# Fitting a nanobody to an acidic patch on a carrier domain

A protein surface rich in carboxylates is comfortable in water. A binder that covers it must replace the displaced water's hydrogen bonds, accommodate nearby arginines and find some nonpolar surface to rest against. That is the problem posed by this site on a carrier domain-containing protein from Streptomycetaceae.

Target sequence: MTTPTSTARILRGALAQAAGADPDTLPEDGHLEHDLGIDSLALHELVVGLEQQLTVTVPDEEVGRLATVADLRDLLARLGHPTGTDPE

Starting nanobody: QVQLQESGGGLVQAGGSLRLSCTYSGQSISDYNMGWFRQAPGKERETVATIGRSSGYTQYADAVKGRFTISRDNAKDTVYLEMNSLKPEDTAVYYCASFRRGGGRQVILNWGQGTQVTVSS

In silico complex, binder last:
């Protein structure tokens, strides 16, 4: 069942994969590159994975504007996949 | 309203064992990082052990490594702290909490009420 909680889990997994890190050691907020170590190539791949898992399309222009984990959450919410009250 | 409730504290002699439990009444803990913290009189609250929500990665304070074990049972919405080889220095109120990692520190989201552990010499 796709719920705000399950979307939050999908996002956490995607961040961990993009960062190449155990999700339980990764900062849960902050700047994608500076705090999580996710560069622009890894971010592009992260977004492609989210598109597939959530059956959404993210325009390339939007990807270029993503800087923080909060930006990703806001984007997903705008695409109909809010993460809810999951503490991030 | 308190969302986390600890149990299992009490008085025990040095060298003894206790098992603390922490339950989340009416909600799932599977989406939370969980930890045990303690505060002795006149001291700052300190992290004892943590367990992550995704892989179950655990961390322990140096003072308890090898003696304490944190675990979680998501089906029962319960976190445990098995405390062995207890020392008088372990005397404290033990708190269960949920948290997130951010900014190089833990951010506590919810505290339990606490349970007293007293280790007699």
């Amino acid at each position: 069942m796709t719920t705000p909680t399950s979307t939050a889990r999908i996002l956490r997994g995607a961040l961990a994969q993009a960062a190449g890190a155990d999700p339980d050691t990764l900062p849960e907020d902050g700047h994608l590159e500076h705090d999580l170590g996710i560069d622009s190539l890894a971010l592009h791949e992260l977004v492609v994975g989210l598109e597939q898992q959530l059956t959404v399309t993210v325009p390339d222009e939007e990807v270029g504007r993503l800087a923080t984990v909060a930006d990703l959450r806001d984007l997903l919410a705008r695409l109909g996949h809010p993460t809810g009250t999951d503490p991030e | 309203q308190v969302q986390l409730q600890e149990s299992g504290g009490g008085l025990v002699q040095a060298g003894g064992s206790l098992r603390l439990s922490c339950t989340y009444s009416g909600q799932s803990i599977s989406d939370y990082n969980m930890g045990w913290f303690r505060q002795a009189p006149g001291k700052e609250r300190e992290t004892v052990a943590t367990i992550g929500r995704s892989s179950g990665y655990t961390q322990y304070a140096d003072a308890v490594k090898g003696r304490f074990t944190i675990s979680r049972d998501n089906a029962k919405d319960t976190v445990y702290l098995e405390m062995n080889s207890l020392k008088p220095e372990d005397t404290a109120v033990y708190y269960c909490a949920s948290f997130r990692r951010g900014g190089g520190r833990q951010v506590i989201l919810n505290w339990g009420q606490g349970t007293q552990v007293t280790v007699s010499s």

All structures and binding effects here are computed, and would need experiments to confirm them. Numbering is sequential along each chain, without an antibody scheme. Mutations always belong to the nanobody, whose binding loops are CDR1, CDR2 and CDR3. Each mutant is built from and compared with the incumbent, the best design so far. The first incumbent is the starting nanobody, which has no reliably modelled binding position.

## Mutant 1

Problem: Is Asn33Gln/Ser55Asn a good or bad idea for binding?

Solution: A bad idea; predicted binding drops. Both mutations lengthen a polar side chain, in CDR1 and CDR2 respectively. Neither design docks convincingly, so contacts cannot explain the drop. The incumbent stays.

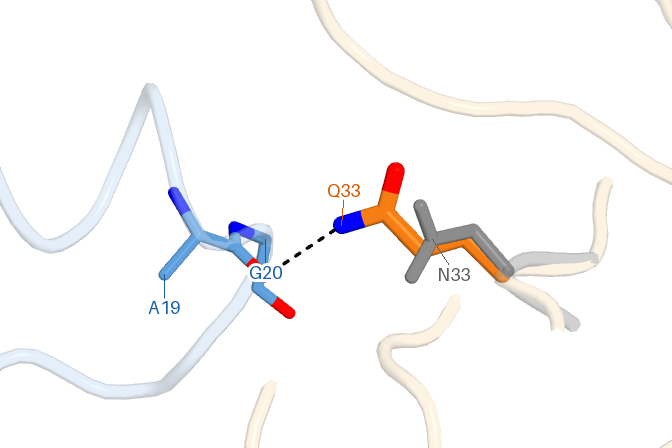
Asn33Gln near target Ala19 and Gly20, with the old binder overlaid on the new pose; close-ups show old side chains gray, new ones orange and target residues blue. Each close-up shows one of several predicted models, with close polar atoms joined by dashes; only those that persist from model to model count as bonds in the text.

## Mutant 2

Problem: Is Gly52Pro bad news for binding?

Solution: Yes, predicted binding suffers, and the mutation is dropped. Proline may restrict a CDR2 backbone that needs glycine's freedom, although neither design has a trustworthy placement to confirm this.

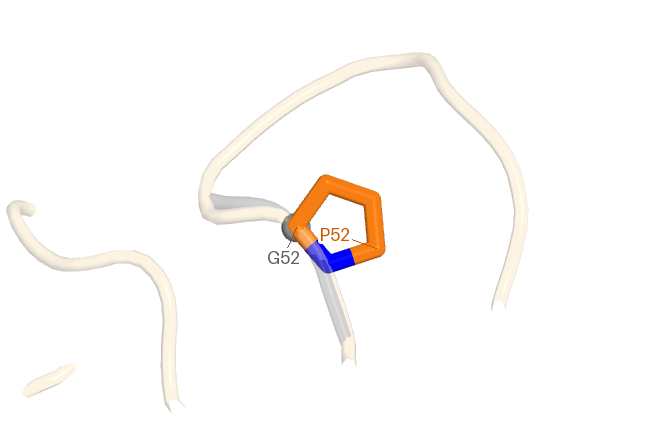
Gly52Pro, with the old binder overlaid on the new pose and no target residue near enough to draw.

## Mutant 3

Problem: Does Ser54Trp/Tyr57His improve recognition of the target?

Solution: Yes, predicted recognition improves, and this becomes the incumbent. A credible complex appears, centered on CDR2. Trp54 lies against target Ala8, Arg9, Arg12, Pro23 and Asp24, hydrogen-bonds to Glu28, and makes backbone hydrogen bonds with Arg9 and Asp24. The binder's His57 rests on target Asp22, Asp24 and Thr25, with another backbone bond to Asp24.

A broad indole suits proline rings and arginine side chains, while imidazole suits polar surroundings. Both plausibly help, but their contributions are not separated.

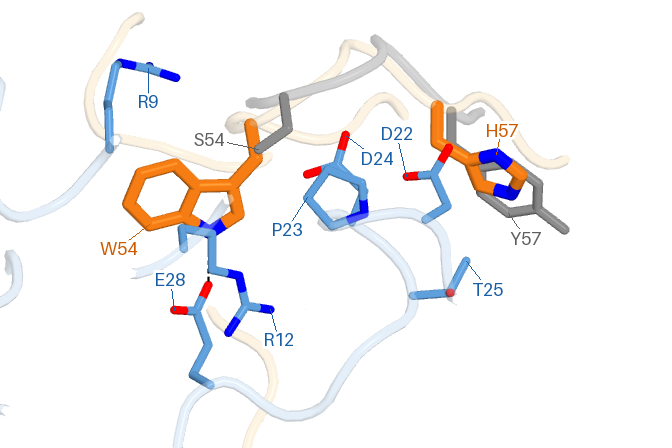
Ser54Trp/Tyr57His with target Arg9, Arg12, Asp22, Pro23, Asp24, Thr25 and Glu28.

## Mutant 4

Problem: Gly52Met/Arg53Asn/Gly56Ser: good idea or bad?

Solution: Bad; predicted binding drops sharply, and no dependable docking remains. In the incumbent, which stays, Arg53 forms salt bridges with target Glu28 and Asp86, Gly56 makes a backbone hydrogen bond with target Asp24, and Gly52 grazes that same aspartate. Losing the positive charge or crowding either glycine position could disrupt CDR2.

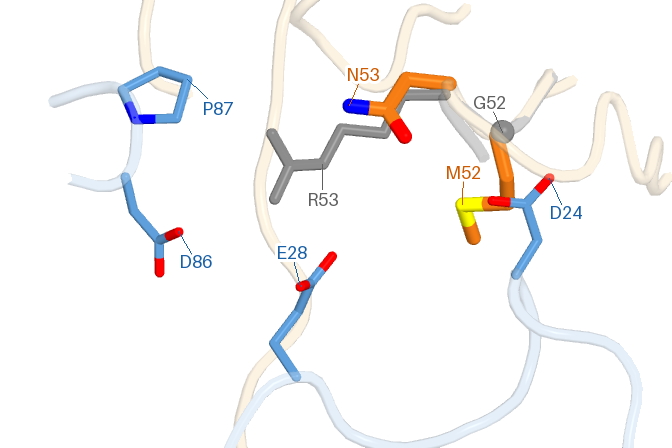
Arg53Asn and Gly52Met, overlaid on the earlier pose, with target Asp24, Glu28, Asp86 and Pro87.

## Mutant 5

Problem: Does Asp31Tyr/Gly52Asn/Trp54Pro spell trouble for binding?

Solution: Yes, predicted binding suffers, the placement becomes uncertain, and the mutant is discarded. Asp31 in CDR1 only brushes target Pro87, so the CDR2 mutations are likelier causes. Proline removes both the broad indole and a backbone NH, while asparagine adds bulk beside target Asp24.

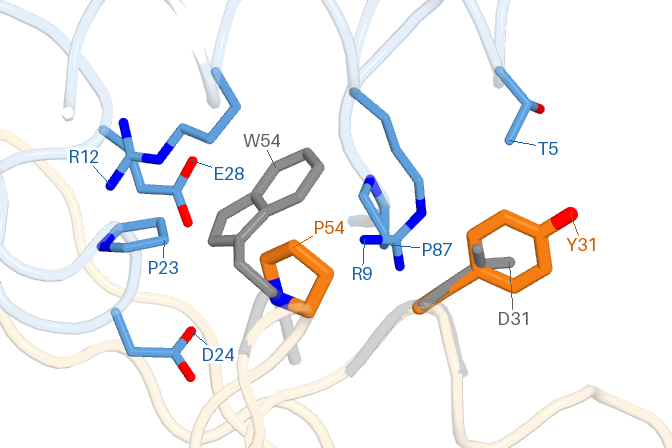
Trp54Pro and Asp31Tyr, overlaid on the earlier pose, with target Arg9, Arg12, Pro23, Asp24, Glu28 and Pro87.

## Mutant 6

Problem: Does Gly52Arg confer better recognition?

Solution: No, predicted recognition worsens greatly, leaving no convincing complex. A positive charge near target Asp24 looks attractive, but this position probably lacks room for a side chain or needs glycine's backbone angles. Gly52 stays.

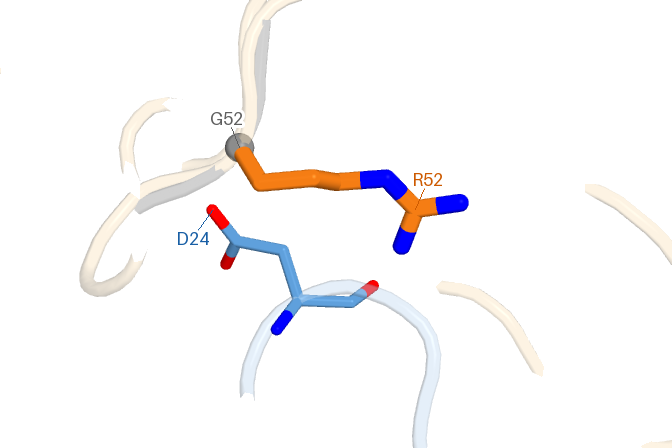
Gly52Arg, overlaid on the earlier pose, with target Asp24.

## Mutant 7

Problem: Is Arg100His a good or bad idea?

Solution: Neither; predicted binding holds steady, and Arg100 stays. Both side chains at this CDR3 position merely skim target Pro87 and Glu88, so there is apparently little to gain or lose in this pose.

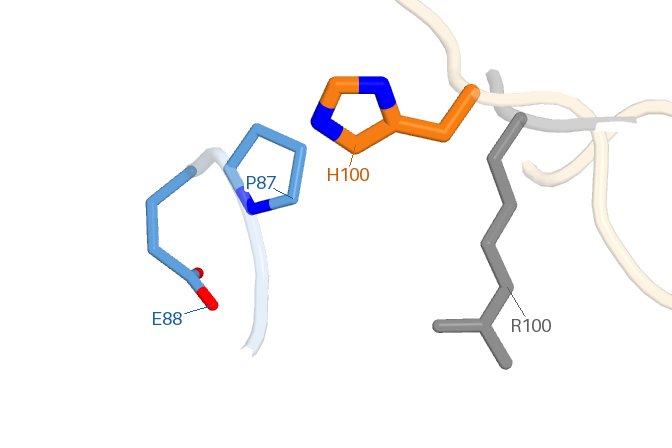
Arg100His with target Pro87 and Glu88.

## Mutant 8

Problem: Is Trp54Ser/His57Tyr/Gln106Glu bad news?

Solution: Yes, predicted binding weakens, and the incumbent stays. With the original CDR2 restored, Ser54 touches target Pro23 and hydrogen-bonds to Asp24, but lacks tryptophan's reach to Ala8, Arg9, Arg12 and Glu28. Tyr57 keeps target Asp24 and Thr25 but loses Asp22. The binder's Arg53 also comes close to the like-charged target Arg12.

These changes seem to outweigh a new hydrogen bond from binder Asn33 to target Glu28. Position 106 in CDR3 makes no lasting contact in either form.

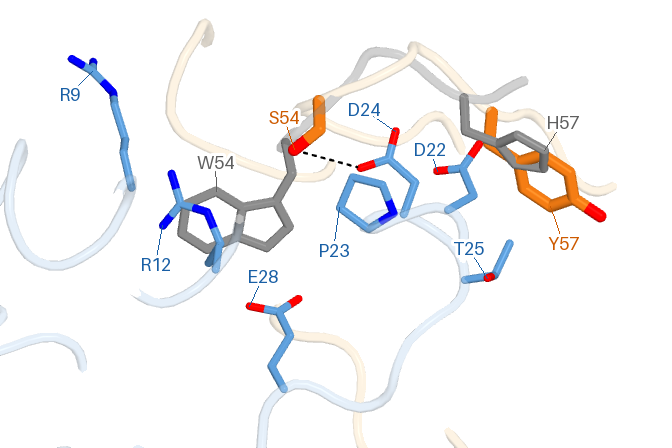
Trp54Ser/His57Tyr with target Arg9, Arg12, Asp22, Pro23, Asp24, Thr25 and Glu28.

## Mutant 9

Problem: Does Arg53His/Ser55Gly/His57Ala improve recognition?

Solution: No, predicted recognition is much worse, with no reliable placement, and the incumbent stays. The mutant gives up the arginine that pairs with target Glu28 and Asp86, the serine hydroxyl suited to hydrogen bonding with Asp22 and Asp24, and the ring that covers those aspartates. Any of these losses could matter.

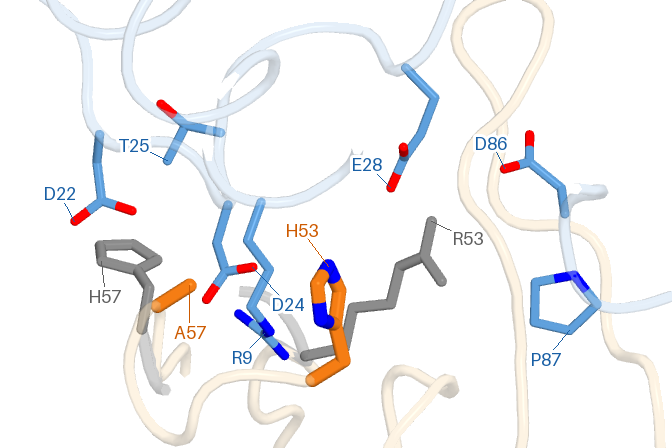
His57Ala and Arg53His, overlaid on the earlier pose, with target Arg9, Asp22, Asp24, Thr25, Glu28 and Asp86.

## Mutant 10

Problem: Arg101Gly: a good or bad move for binding?

Solution: Bad; predicted binding falls steeply, and the docking becomes unreliable. Arg101 makes only glancing contact with target Asp24 and Glu28, which hardly explains so large a loss. Glycine may leave CDR3 too flexible or remove supporting bulk. Arg101 stays.

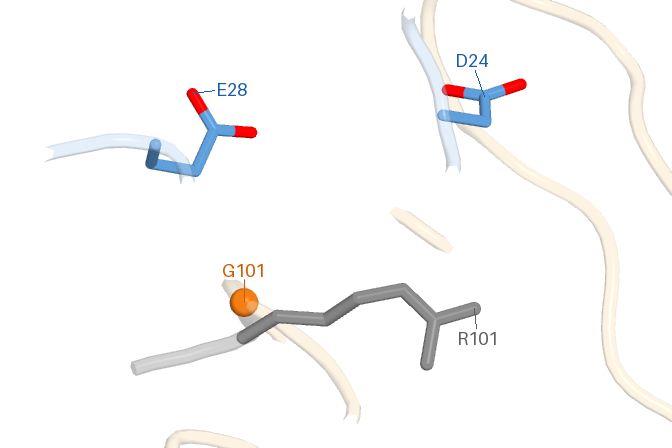
Arg101Gly, overlaid on the earlier pose, with target Asp24 and Glu28.

## Mutant 11

Problem: Is Trp54Gln/Ser55His/Arg101Asn bad news for binding?

Solution: Yes, predicted binding suffers badly, no credible complex remains, and the mutant is set aside. Glutamine can donate hydrogen bonds but offers no broad ring to target Arg9, Arg12 and Pro23. Histidine may crowd serine's place beside target Asp22 and Asp24. The CDR3 mutation could also contribute.

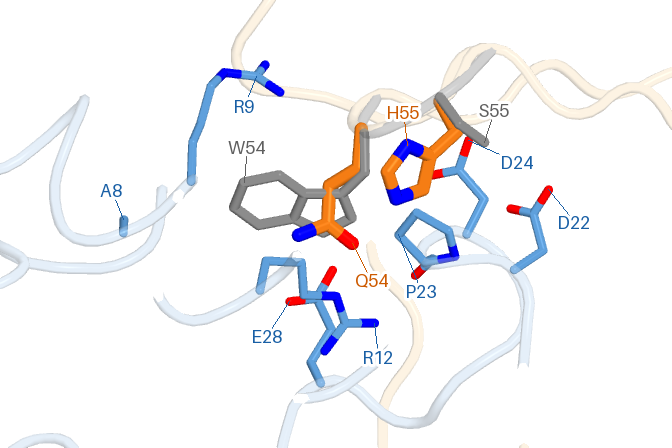
Trp54Gln and Ser55His, overlaid on the earlier pose, with target Arg9, Arg12, Asp22, Pro23, Asp24 and Glu28.

## Mutant 12

Problem: Does Arg53Val/Trp54Pro/His57Asn give better recognition?

Solution: No, predicted recognition deteriorates sharply, and the incumbent stays. CDR2 loses the charge facing target Glu28, the indole over Pro23 and the imidazole beside Asp22 all at once. With no trustworthy new placement, the blame cannot be divided.

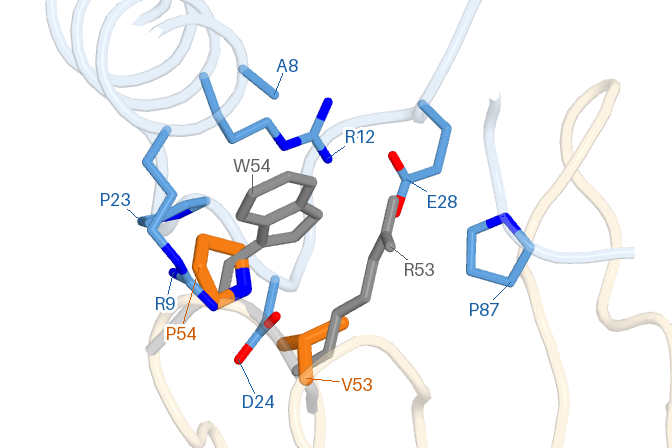
Trp54Pro and Arg53Val, overlaid on the earlier pose, with target Arg9, Arg12, Pro23, Asp24 and Glu28.

## Mutant 13

Problem: Is Gly103Pro a good or bad idea for binding?

Solution: A good idea; predicted affinity rises, making this the incumbent. Gly103 has no persistent contact, whereas proline settles against target Pro27 and Asp35. More of CDR3 engages too: Arg100 lies on target Glu28 and forms a salt bridge with Asp29, while Arg101 meets target Thr25. Proline probably both adds contact surface and stiffens the loop in a useful shape.

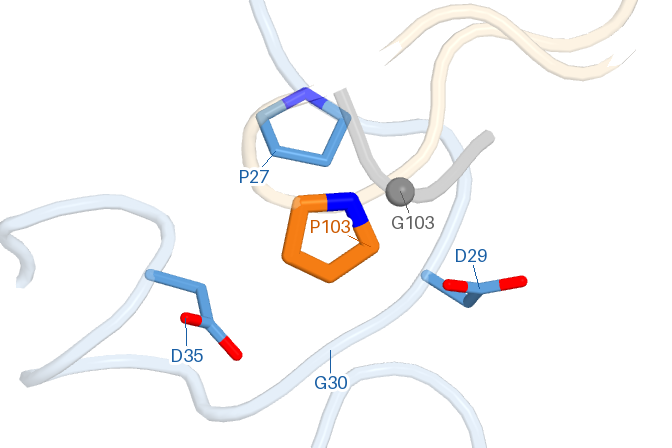
Gly103Pro with target Pro27, Asp29, Gly30 and Asp35.

## Mutant 14

Problem: Does Gly52Thr/Trp54Gly/Gly102Phe hurt binding?

Solution: Yes, predicted binding suffers severely, the docking turns doubtful, and the incumbent stays. The indole spanning target Ala8, Arg9, Arg12 and Pro23 disappears, and position 52 again loses glycine. Those CDR2 changes obscure any effect of phenylalanine at 102, where glycine just grazes target Pro27.

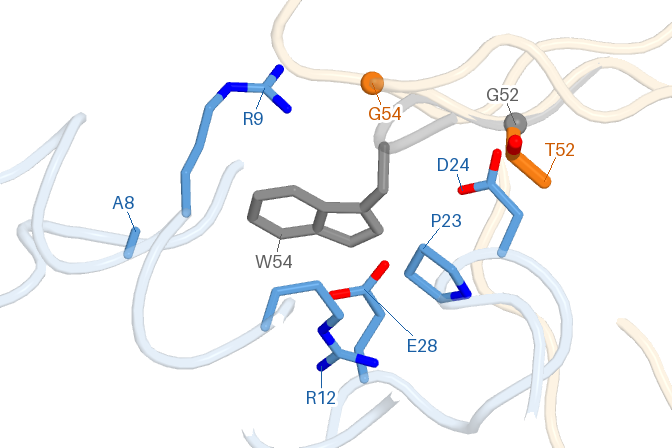
Trp54Gly and Gly52Thr, overlaid on the earlier pose, with target Ala8, Arg9, Arg12, Pro23, Asp24 and Glu28.

## Mutant 15

Problem: Does Asp31Tyr/Asn33His improve recognition?

Solution: No; predicted recognition is essentially unaffected, so neither mutation is kept. Both CDR1 positions go from faint to firmer contact: Tyr31 lies on target Pro87, and His33 meets target Asp24 and hydrogen-bonds to Glu28. However, binder Tyr32 leaves target Pro87 and binder Ser55 leaves target Pro23, perhaps cancelling the gains.

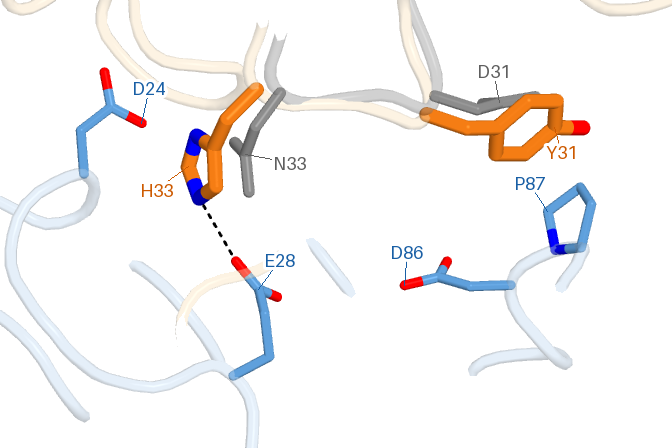
Asn33His and Asp31Tyr with target Asp24, Glu28, Asp86 and Pro87.

## Mutant 16

Problem: Asn33His/His57Thr: good idea or bad?

Solution: Neither, really. Predicted binding holds steady, and the incumbent stays. His33 again engages target Asp24 and Glu28. Thr57 gives up target Thr25 but hydrogen-bonds to Asp22 and Asp24, while binder Ser55 loses its side-chain bonds to them and its contact with Pro23. One hydroxyl appears to take over from another.

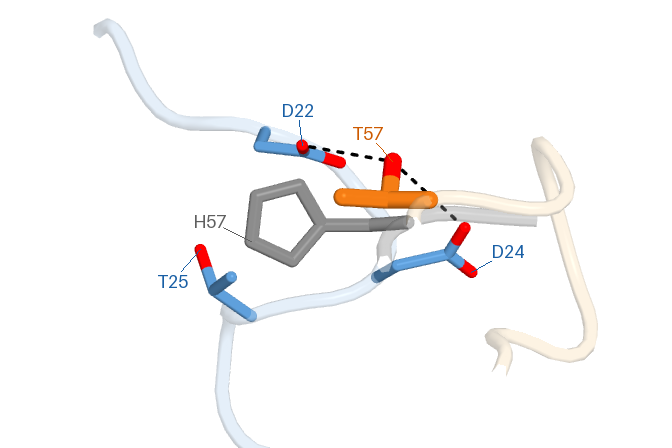
His57Thr with target Asp22, Asp24 and Thr25.

## Mutant 17

Problem: Is Asp31Leu bad news for binding?

Solution: No, the prediction is neutral, and Asp31 stays. Leucine rests on target Pro87, which aspartate only brushes. That proline sits near the chain's end, which may be too mobile to reward nonpolar contact.

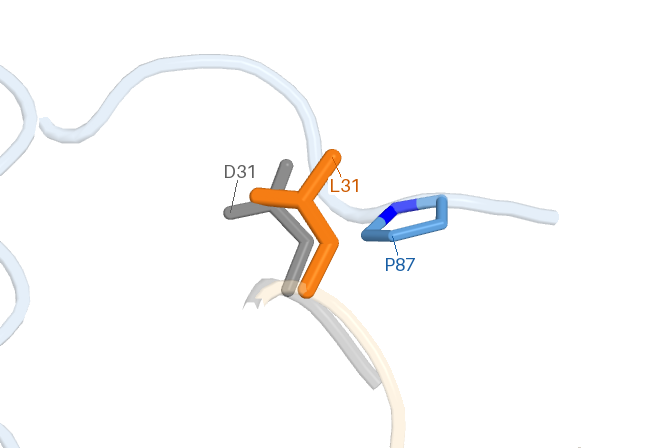
Asp31Leu with target Pro87.

## Mutant 18

Problem: Does Asn33His/Arg101Leu/Leu109Phe confer improved recognition?

Solution: Yes, predicted recognition improves, and this becomes the incumbent. His33 lies against target Asp24 and hydrogen-bonds to its backbone. Arg101's bond to that backbone and its contact with target Pro27 disappear, but Leu101 nestles against target Thr25 and Leu26 and keeps the backbone-to-backbone bond with Glu28. Phe109 in CDR3 loses leucine's contact with target Glu88, and binder Arg100 loses its salt bridge to target Asp29.

Nonpolar contact at 101, with histidine taking over the Asp24 bond, may explain the gain, although no mutation is isolated.

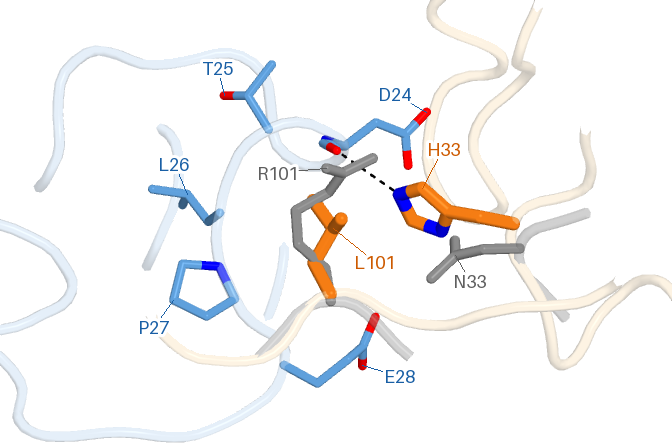
Arg101Leu and Asn33His with target Asp24, Thr25, Leu26, Pro27 and Glu28.

## What this target wants from a binder

The best design overall is mutant 18, carrying Asn33His/Ser54Trp/Tyr57His/Arg101Leu/Gly103Pro/Leu109Phe. It is predicted to bind far better than the start, with moderate confidence in its interface.

Final nanobody: QVQLQESGGGLVQAGGSLRLSCTYSGQSISDYHMGWFRQAPGKERETVATIGRWSGHTQYADAVKGRFTISRDNAKDTVYLEMNSLKPEDTAVYYCASFRLGPGRQVIFNWGQGTQVTVSS

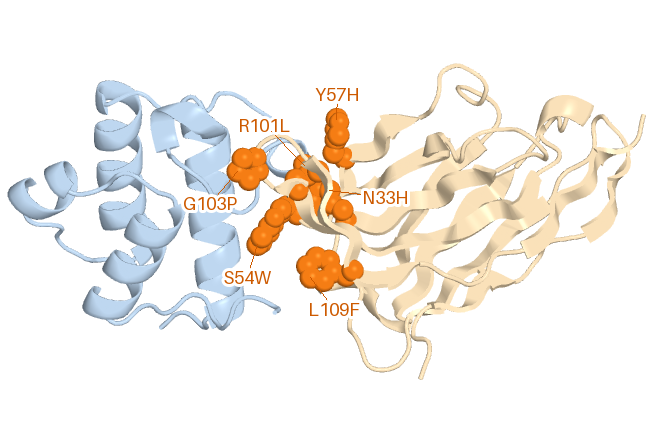
The final complex, with the target pale blue, the binder pale orange and side chains that differ from the start as orange spheres.

The predictions favor a CDR2 that surrounds target Asp24 with backbone hydrogen bonds from binder positions 53 through 57. They favor arginine at 53 for target Glu28, tryptophan at 54 across target Ala8, Arg9, Arg12 and Pro23, a small hydroxyl at 55 and glycine at 56. Position 57 suits a polar residue facing target Asp22, either histidine or apparently threonine. Most of this evidence comes from combined mutations.

In CDR3, the predictions favor proline at 103, beside target Asp35, and a substantial side chain at 101, where leucine meets target Thr25 and Leu26. Histidine at 33 in CDR1 fits against target Asp24, but improves the prediction only alongside leucine at 101 and phenylalanine at 109.

Extra contact with target Pro87 brings no predicted gain. The changes to avoid are replacing Gly52, putting glycine at 101, and stripping CDR2 of its tryptophan or arginine.